An exposed protein helix that mixes aliphatic and polar side chains poses a double problem: a binder must cover the greasy surface while satisfying the polar groups from which it displaces water. The site considered here, on 6-carboxy-5,6,7,8-tetrahydropterin synthase from Bacteroidota, is of this kind, and the binder is a nanobody. All structures and binding effects described below are computed, and none has been measured.

The target sequence is: MASRIKISLKNEMTAYFAFFQITVLTSLSMLSVTKIFRFEMAHALNGYQGPCRFIHGHSYELHVSICPVHTSHEYIPAPGILYDFKELKKLVQETVISRLDHHLVLSAEYMEKEKPQQTEENLFIMDAEPSAENLLLWIRHNLLIILPASIKLHALRLYETKDSYAEWRSE

The starting nanobody is: EVQLVESGGGLVQTGDSLRLSCAASGSITSFYIMAWFRQAPGKQRELVARVTSDGITDYADFAKVRFTISRDTAKQTVYLQMSSLRPEDTAVYYCAVLSPPSAYWGQGTQVTVSS

Co-folded model of the target and the binder:
């Protein structure tokens, strides 16, 4: 009994060491950098039971995280940056923020059912309900295409309030 | 509204070539990006290559030597020529088009490379 227990404990410790080393190595490969964006947007949710079915606004905070395409344990060569934050800012502003900031965002279904009177200059019609979740997915779909091949979209967070957010992660 | 139809996927052997096509229907803006992505089982979707409306291309490192993105602007069609295929190229390949302010994604075409 005692020798079986020692053999069992040794085998479990060996498995823990292997698991820990694999986990540490994968964690060391997960360098990412994040740029934060803020915008003001109004929306309404078709089919929601409660106040969100009416047009209302939020101050949104979007976190865009990028990471290297290839795992590396080496320092980043000069100038030592993964990607220029000014370039990332430009890409996200032009493709995402410019369509959401100071806009009313409504679904095509909402427009069909409610037929609201609205000026076209600040209206964005989505193919889905503009919940935090669906806005985040829309943001992801656009950013995946616009980001250069040298970097990868790692994570997105969209805060609808200071205390609540939707999140997508690549893993 | 834009719809994307991918074609050209299939089962091939290591070393073979394959050409993927994606036709976009509907109106596309003067500035656009057309791209190919792939997703292997258990992995995240990754960029293969993209081309802008100005003809500027950008490739993932694994694709730079063996894959070529091209387009036929008259037919609103993007192509991915894949050569020297390997088992690790096995994935669902997705066509994507950014026609601001909207992004469109195809349903994907399976490419399987046997050894």

Numbering runs sequentially along each chain and follows no antibody scheme. In the starting model, binder residues I33, F37, A96, L98 and W105 cover the target's helical L144, I145 and I146. Binder R50 and D58, in CDR2, hydrogen-bond to the target backbone at I146 and A149, while CDR3 reaches target N142 and R99. Each variant is built on, and compared with, the best design so far, called the parent sequence.

The first variant, A103G, removes a CDR3 methyl group that rests against target N142. The edit is predicted to be advantageous and enters the parent sequence. The backbone of G103 now hydrogen-bonds to N142, and binder R50 gains a bond to the backbone of target I145. Losing the methyl probably lets the loop approach the helix more closely, or adopt angles that suit glycine.

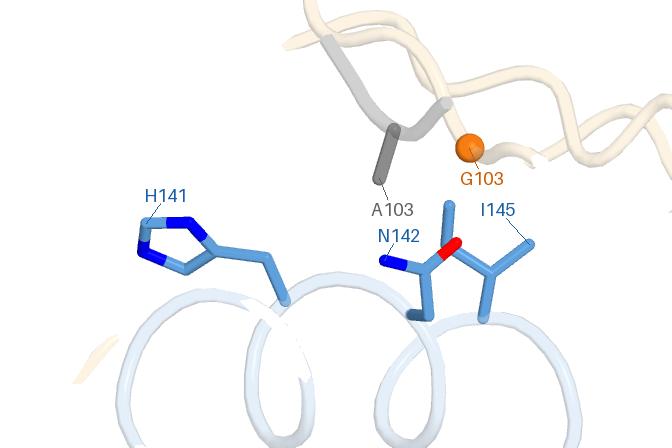
A103G beside target H141, N142 and I145, with the old side chain gray, the new one orange and the target blue, as in all close-ups. The close-ups each come from a single predicted structure, whose polar contacts are dashed; only those that persist from model to model count as bonds in the text.

A96L/P101L puts leucine at both a CDR3 alanine touching target I145 and a proline lying against target T95 and R99. The pair is predicted to be severely damaging. No reliable binding arrangement emerges; leucine may overfill the space beside I145 or forfeit the proline's rigidity, and the two effects cannot be separated.

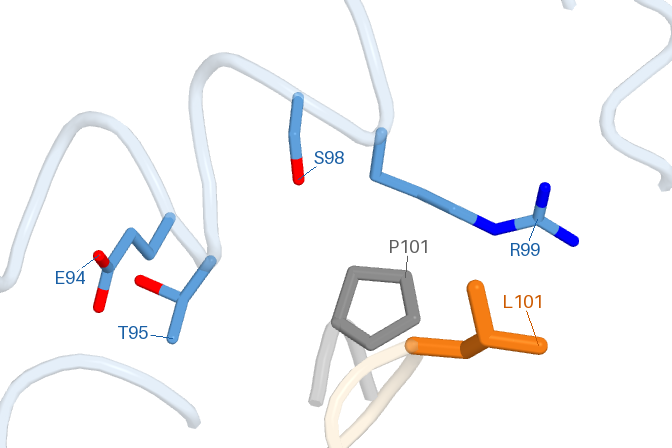
P101L overlaid on the earlier design's pose, near target T95 and R99.

In S102D/G103M, the edits fall on a CDR3 serine that only grazes target R99 and N142, and on the glycine bonded to N142. This variant is expected to hurt binding badly, and the model cannot place it with confidence. Aspartate might in principle complement R99, but methionine brings bulk where even alanine appears less suitable than glycine.

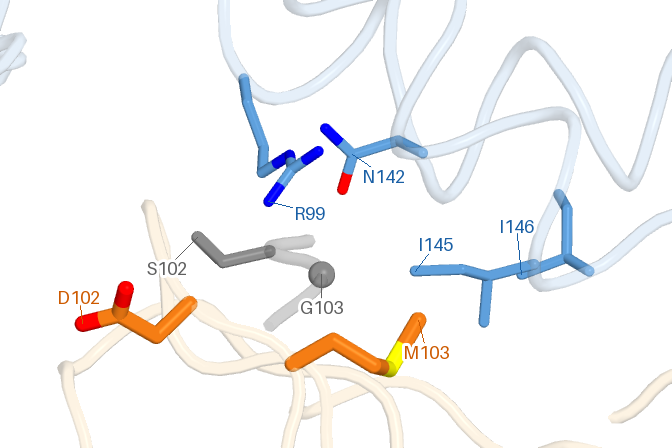
S102D and G103M near target R99, N142, I145 and I146.

V97P/G103S alters a CDR3 valine in slight contact with target I145, together with the same glycine. The predicted effect is strongly deleterious, with no dependable pose. Proline removes a backbone NH and could distort the base of the loop, while serine may crowd the approach to target N142.

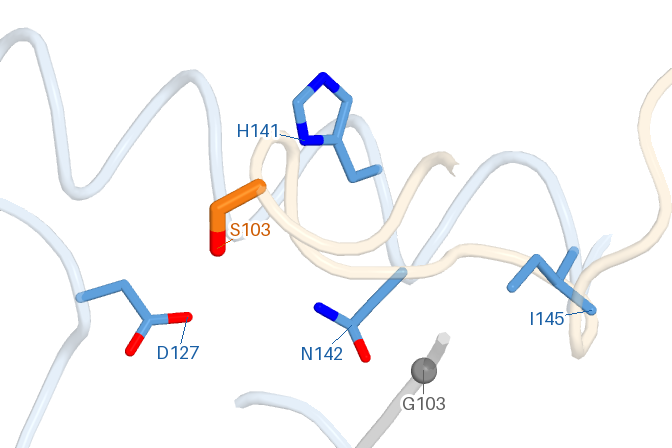
G103S overlaid on the earlier design's pose, beside target H141, N142 and I145.

Y59R replaces a CDR2 tyrosine that brushes target A149. This single edit is predicted to be damaging. Arginine keeps the same marginal contact, so the interface offers no clear explanation; the aromatic ring may help support the neighbouring binder residue D58.

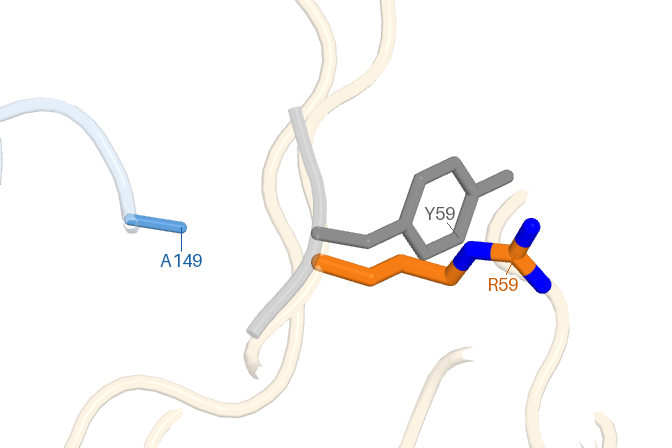
Y59R next to target A149.

With P101L/G103L, leucines take the places of the proline against target T95 and R99 and the glycine at target N142. A large loss of binding is predicted. The complex is too uncertain to inspect, although a branched side chain at 103 would plausibly obstruct the close backbone contact.

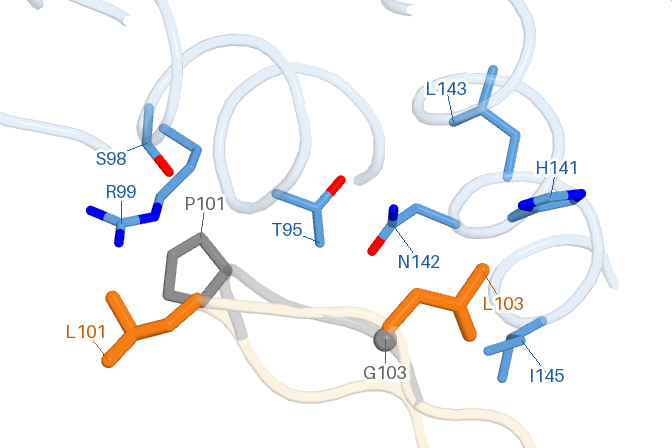
P101L and G103L overlaid on the earlier design's pose, near target T95, R99, N142 and I145.

V97M/L98V lengthens the valine at the edge of target I145 and shortens a CDR3 leucine that lies across target T95, I145 and I146. Together the edits are expected to hurt considerably, and no convincing complex forms. Valine at 98 may fail to reach the isoleucines, or methionine may disturb the loop's base.

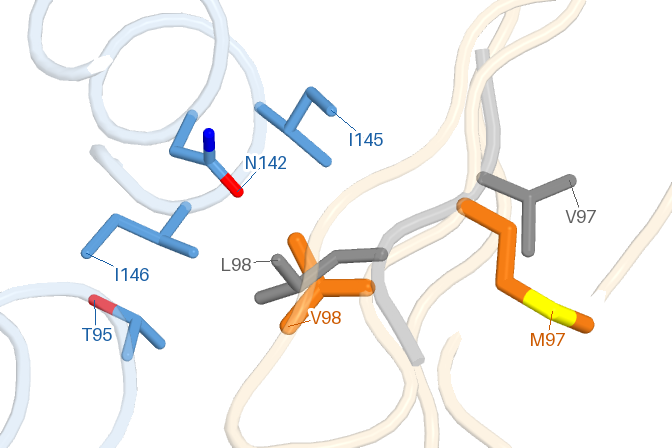
V97M and L98V near target T95, N142, I145 and I146.

D58N/P101L neutralizes the aspartate that touches target A149 and bonds to its backbone, and again replaces the proline beside target T95 and R99. The combination is predicted to be highly deleterious and leaves the pose unresolved. Asparagine is a weaker hydrogen-bond acceptor than aspartate, which could matter here. P101L has now appeared in three such variants, but never alone.

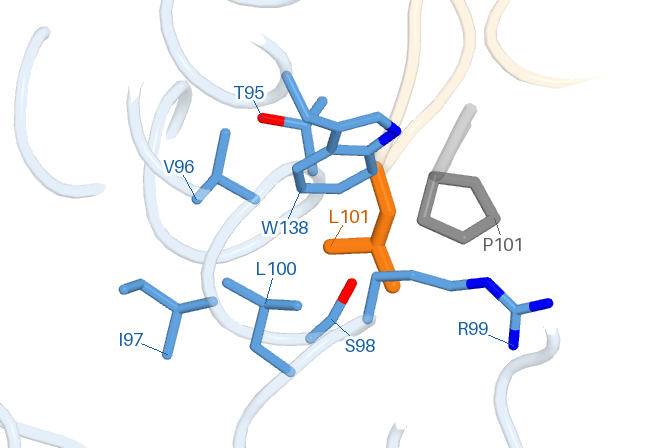
P101L overlaid on the earlier design's pose, with target T95, R99 and W138.

V97P/Y104E changes two CDR3 residues that each make only glancing contact with target I145. The prediction is again one of severe damage, without a credible pose. Such light contacts hardly account for this, so the cause may be a distorted loop or a carboxylate brought close to a hydrophobic patch.

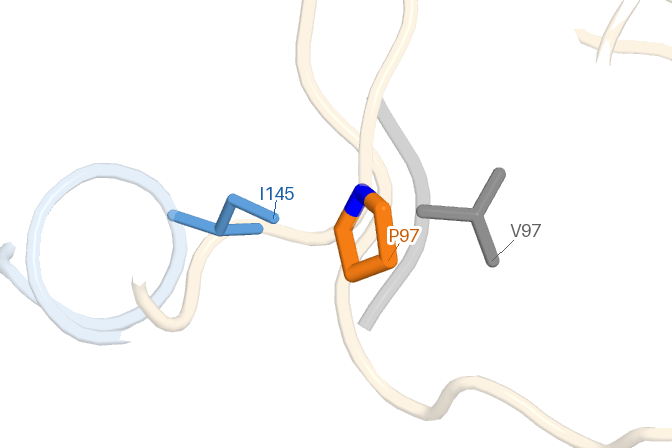
V97P overlaid on the earlier design's pose, beside target I145.

P101R/Y104W exchanges the proline against target T95 and R99 for arginine, and enlarges the aromatic residue at the margin of target I145. The variant is predicted to be beneficial, and both edits are carried forward. W104 remains peripheral, and R101 sits near target R99 despite their like charges. Elsewhere, binder Y32 gains contact with target I146, and binder R50 bonds to the backbone of target L147 while leaving P148. The benefit may come from this adjusted seating, though neither edit can be credited alone.

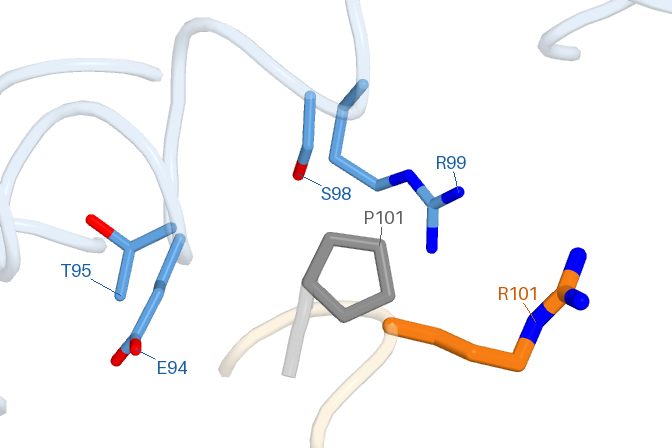
P101R near target E94, T95, S98 and R99.

R50Y/V97S removes the CDR2 arginine bonded to the backbone of target I146 and L147, and makes the valine near target I145 polar. These edits are expected to hurt greatly; the nanobody no longer has a well-defined placement. Tyrosine probably cannot reproduce the way a guanidinium group engages carbonyls at a helix end, although V97S may also contribute.

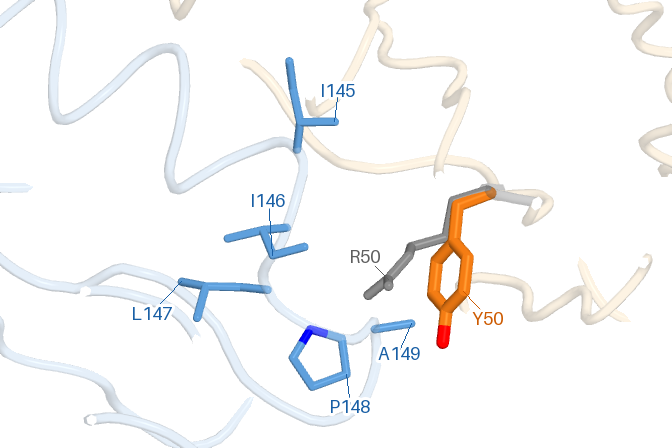
R50Y overlaid on the earlier design's pose, facing target I145 through A149.

Y59W/R101K makes conservative changes to the tyrosine skimming target A149 and the arginine near target R99. The pair is predicted to be tolerated, with no clear gain, so the parent sequence stands. W59 stays marginal and the backbone of K101 bonds to R99. Binder Q44 picks up target E171 as binder Y32 loses I146. Retaining an aromatic ring and a long cation seems sufficient.

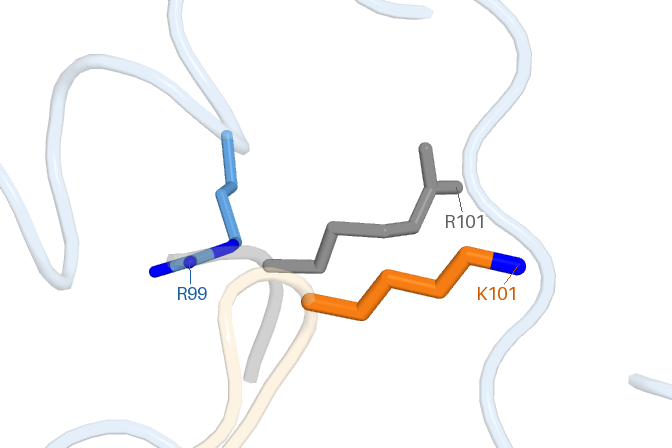
R101K beside target R99.

R50H/Y59H places histidine at the arginine that binds the backbone of target I146 and L147, and at the tyrosine near target A149. The outcome is predicted to be very damaging, and no trustworthy pose is found. Histidine is shorter than arginine and mostly uncharged, so it probably cannot maintain those bonds, though the edit at 59 may add to the loss.

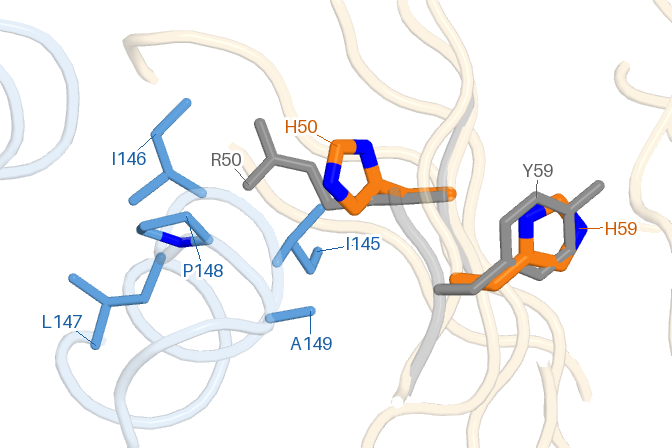
R50H and Y59H overlaid on the earlier design's pose, along target I145 through A149.

D54S/G103P combines a CDR2 position lacking any steady target contact with the glycine bonded to target N142. A strongly deleterious effect is predicted, with the binding geometry left undetermined. G103P is the likelier cause, since proline restricts the backbone and has no NH to donate.

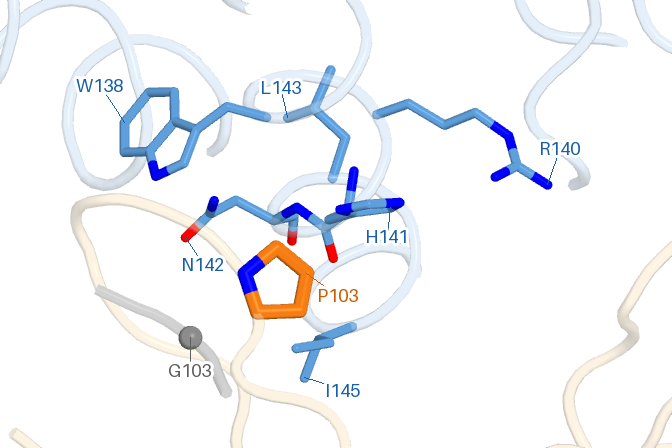
G103P overlaid on the earlier design's pose, near target H141, N142 and I145.

S102G/W104Y trims a serine lightly touching target W138 and N142, and restores tyrosine at the edge of target I145. This variant is expected to help and becomes the parent sequence. Both positions remain peripheral, with Y104 also grazing target D127. Binder R101, however, now bonds to the backbone of target I125, L98 reaches N142 and Q44 reaches E171, while Y32 loses I146. A second glycine may give CDR3 the freedom to settle, but the reversion could share the credit.

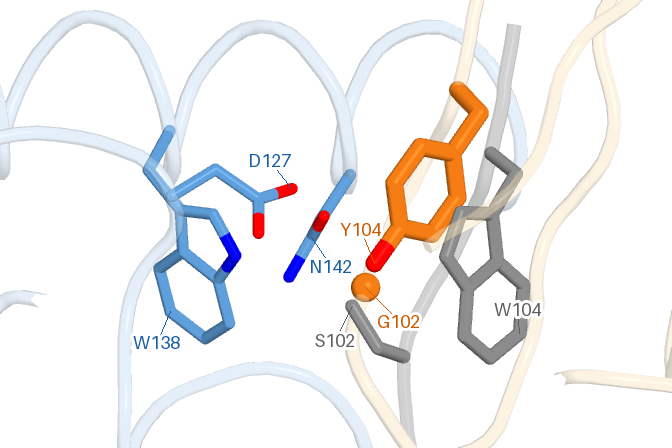
S102G and W104Y near target D127, W138 and N142.

D58Y/P100T replaces the aspartate bonded to the backbone of target A149 and a CDR3 proline whose own backbone bonds to target R99. It is predicted to be markedly damaging. The nanobody shifts: Y58 brushes target E87, T100 meets F124, and binder Y32 engages T95, R99 and W138. Meanwhile binder I33 and F37 lose their hold on target L144 to I146. Removing the aspartate anchor may be what lets it slide off this patch.

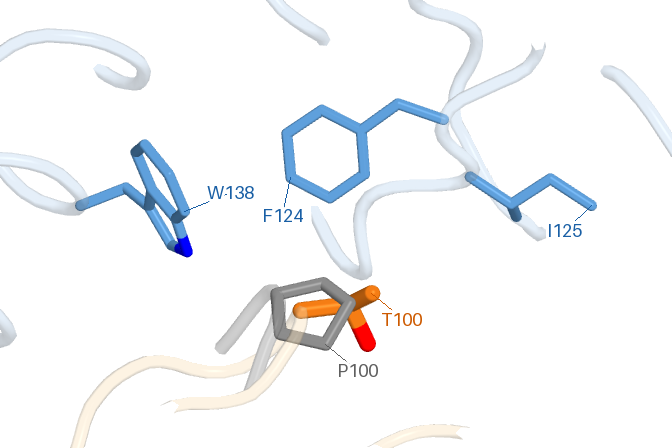
P100T near target F124, I125 and W138, with the old binder overlaid on the new pose.

I28T/P100S edits a CDR1 isoleucine with no persistent target contact and the proline bonded to target R99. The predicted effect is neutral, and neither edit is kept. T28 stays clear of the interface and S100 preserves the bond, presumably because it requires only main-chain atoms. The backbone of binder R101 does lose a bond to target W138.

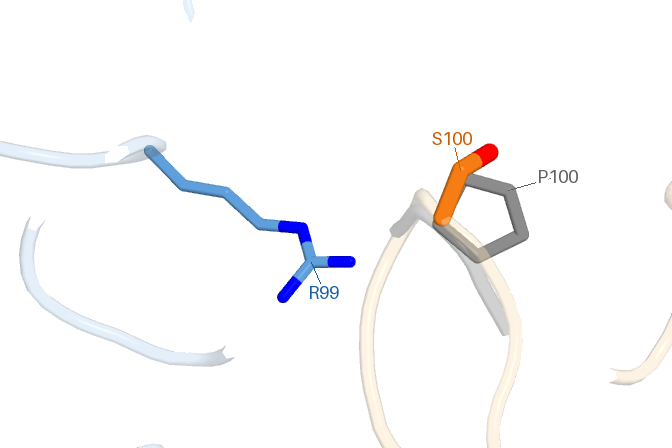
P100S beside target R99.

Y59V/P100S pairs the same proline replacement near target R99 with an edit to the tyrosine bordering target A149. This combination is expected to hurt. V59 remains marginal, S100 merely grazes R99, and binder R101 loses its bonds to target I125 and W138, despite new contacts of binder D58 with P148 and L98 with T95. Because P100S is tolerated alongside I28T, suspicion falls on the loss of the aromatic ring at 59.

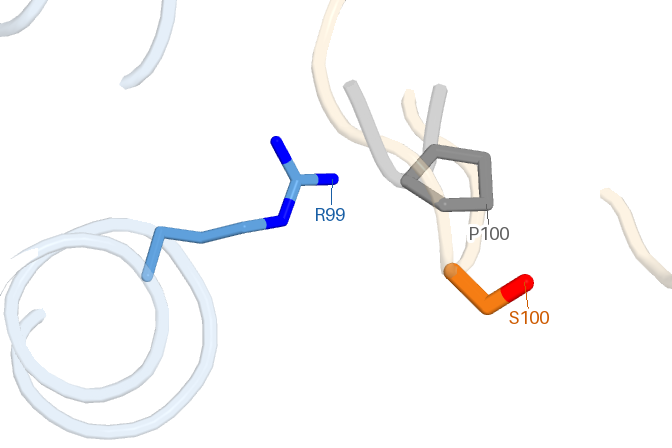
P100S, from the Y59V/P100S variant, beside target R99.

The best design overall carries P101R/S102G/A103G. It is predicted to bind far better than the starting nanobody, with a confidently modelled interface.

Its sequence is: EVQLVESGGGLVQTGDSLRLSCAASGSITSFYIMAWFRQAPGKQRELVARVTSDGITDYADFAKVRFTISRDTAKQTVYLQMSSLRPEDTAVYYCAVLSPRGGYWGQGTQVTVSS

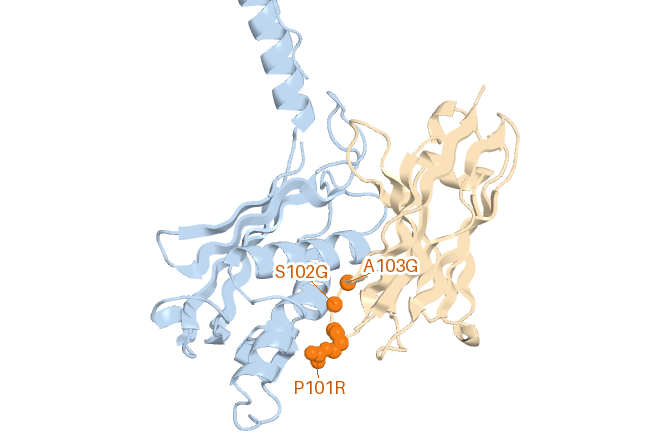
The final complex, with the target pale blue, the binder pale orange and side chains that differ from the start as orange spheres.

The predictions favor a binder that covers target L144, I145 and I146 with hydrophobic side chains, supplied here by I33, F37, A96, L98 and W105, and surrounds that patch with hydrogen bonds. Arginine at 50 and aspartate at 58 suit the exposed target backbone at I145, I146 and A149. At the rim, binder D61 bonds to target H70 and W105 to the backbone of target H141, although neither position is varied.

In CDR3, the favored pattern is a long cation at 101, where arginine reaches the backbone of target I125, followed by glycines at 102 and 103. The evidence is clearest for G103, whose edit is tested alone and whose backbone bonds to target N142. An aromatic residue, tyrosine or tryptophan, is favored at 59 and 104 even though both lie at the margin.

The models argue against adding a side chain at 103, placing leucine at 101, resizing A96 or L98, and replacing R50, D58 or V97. Most of these cautions rest on paired edits, so they identify risky positions more securely than individual causes.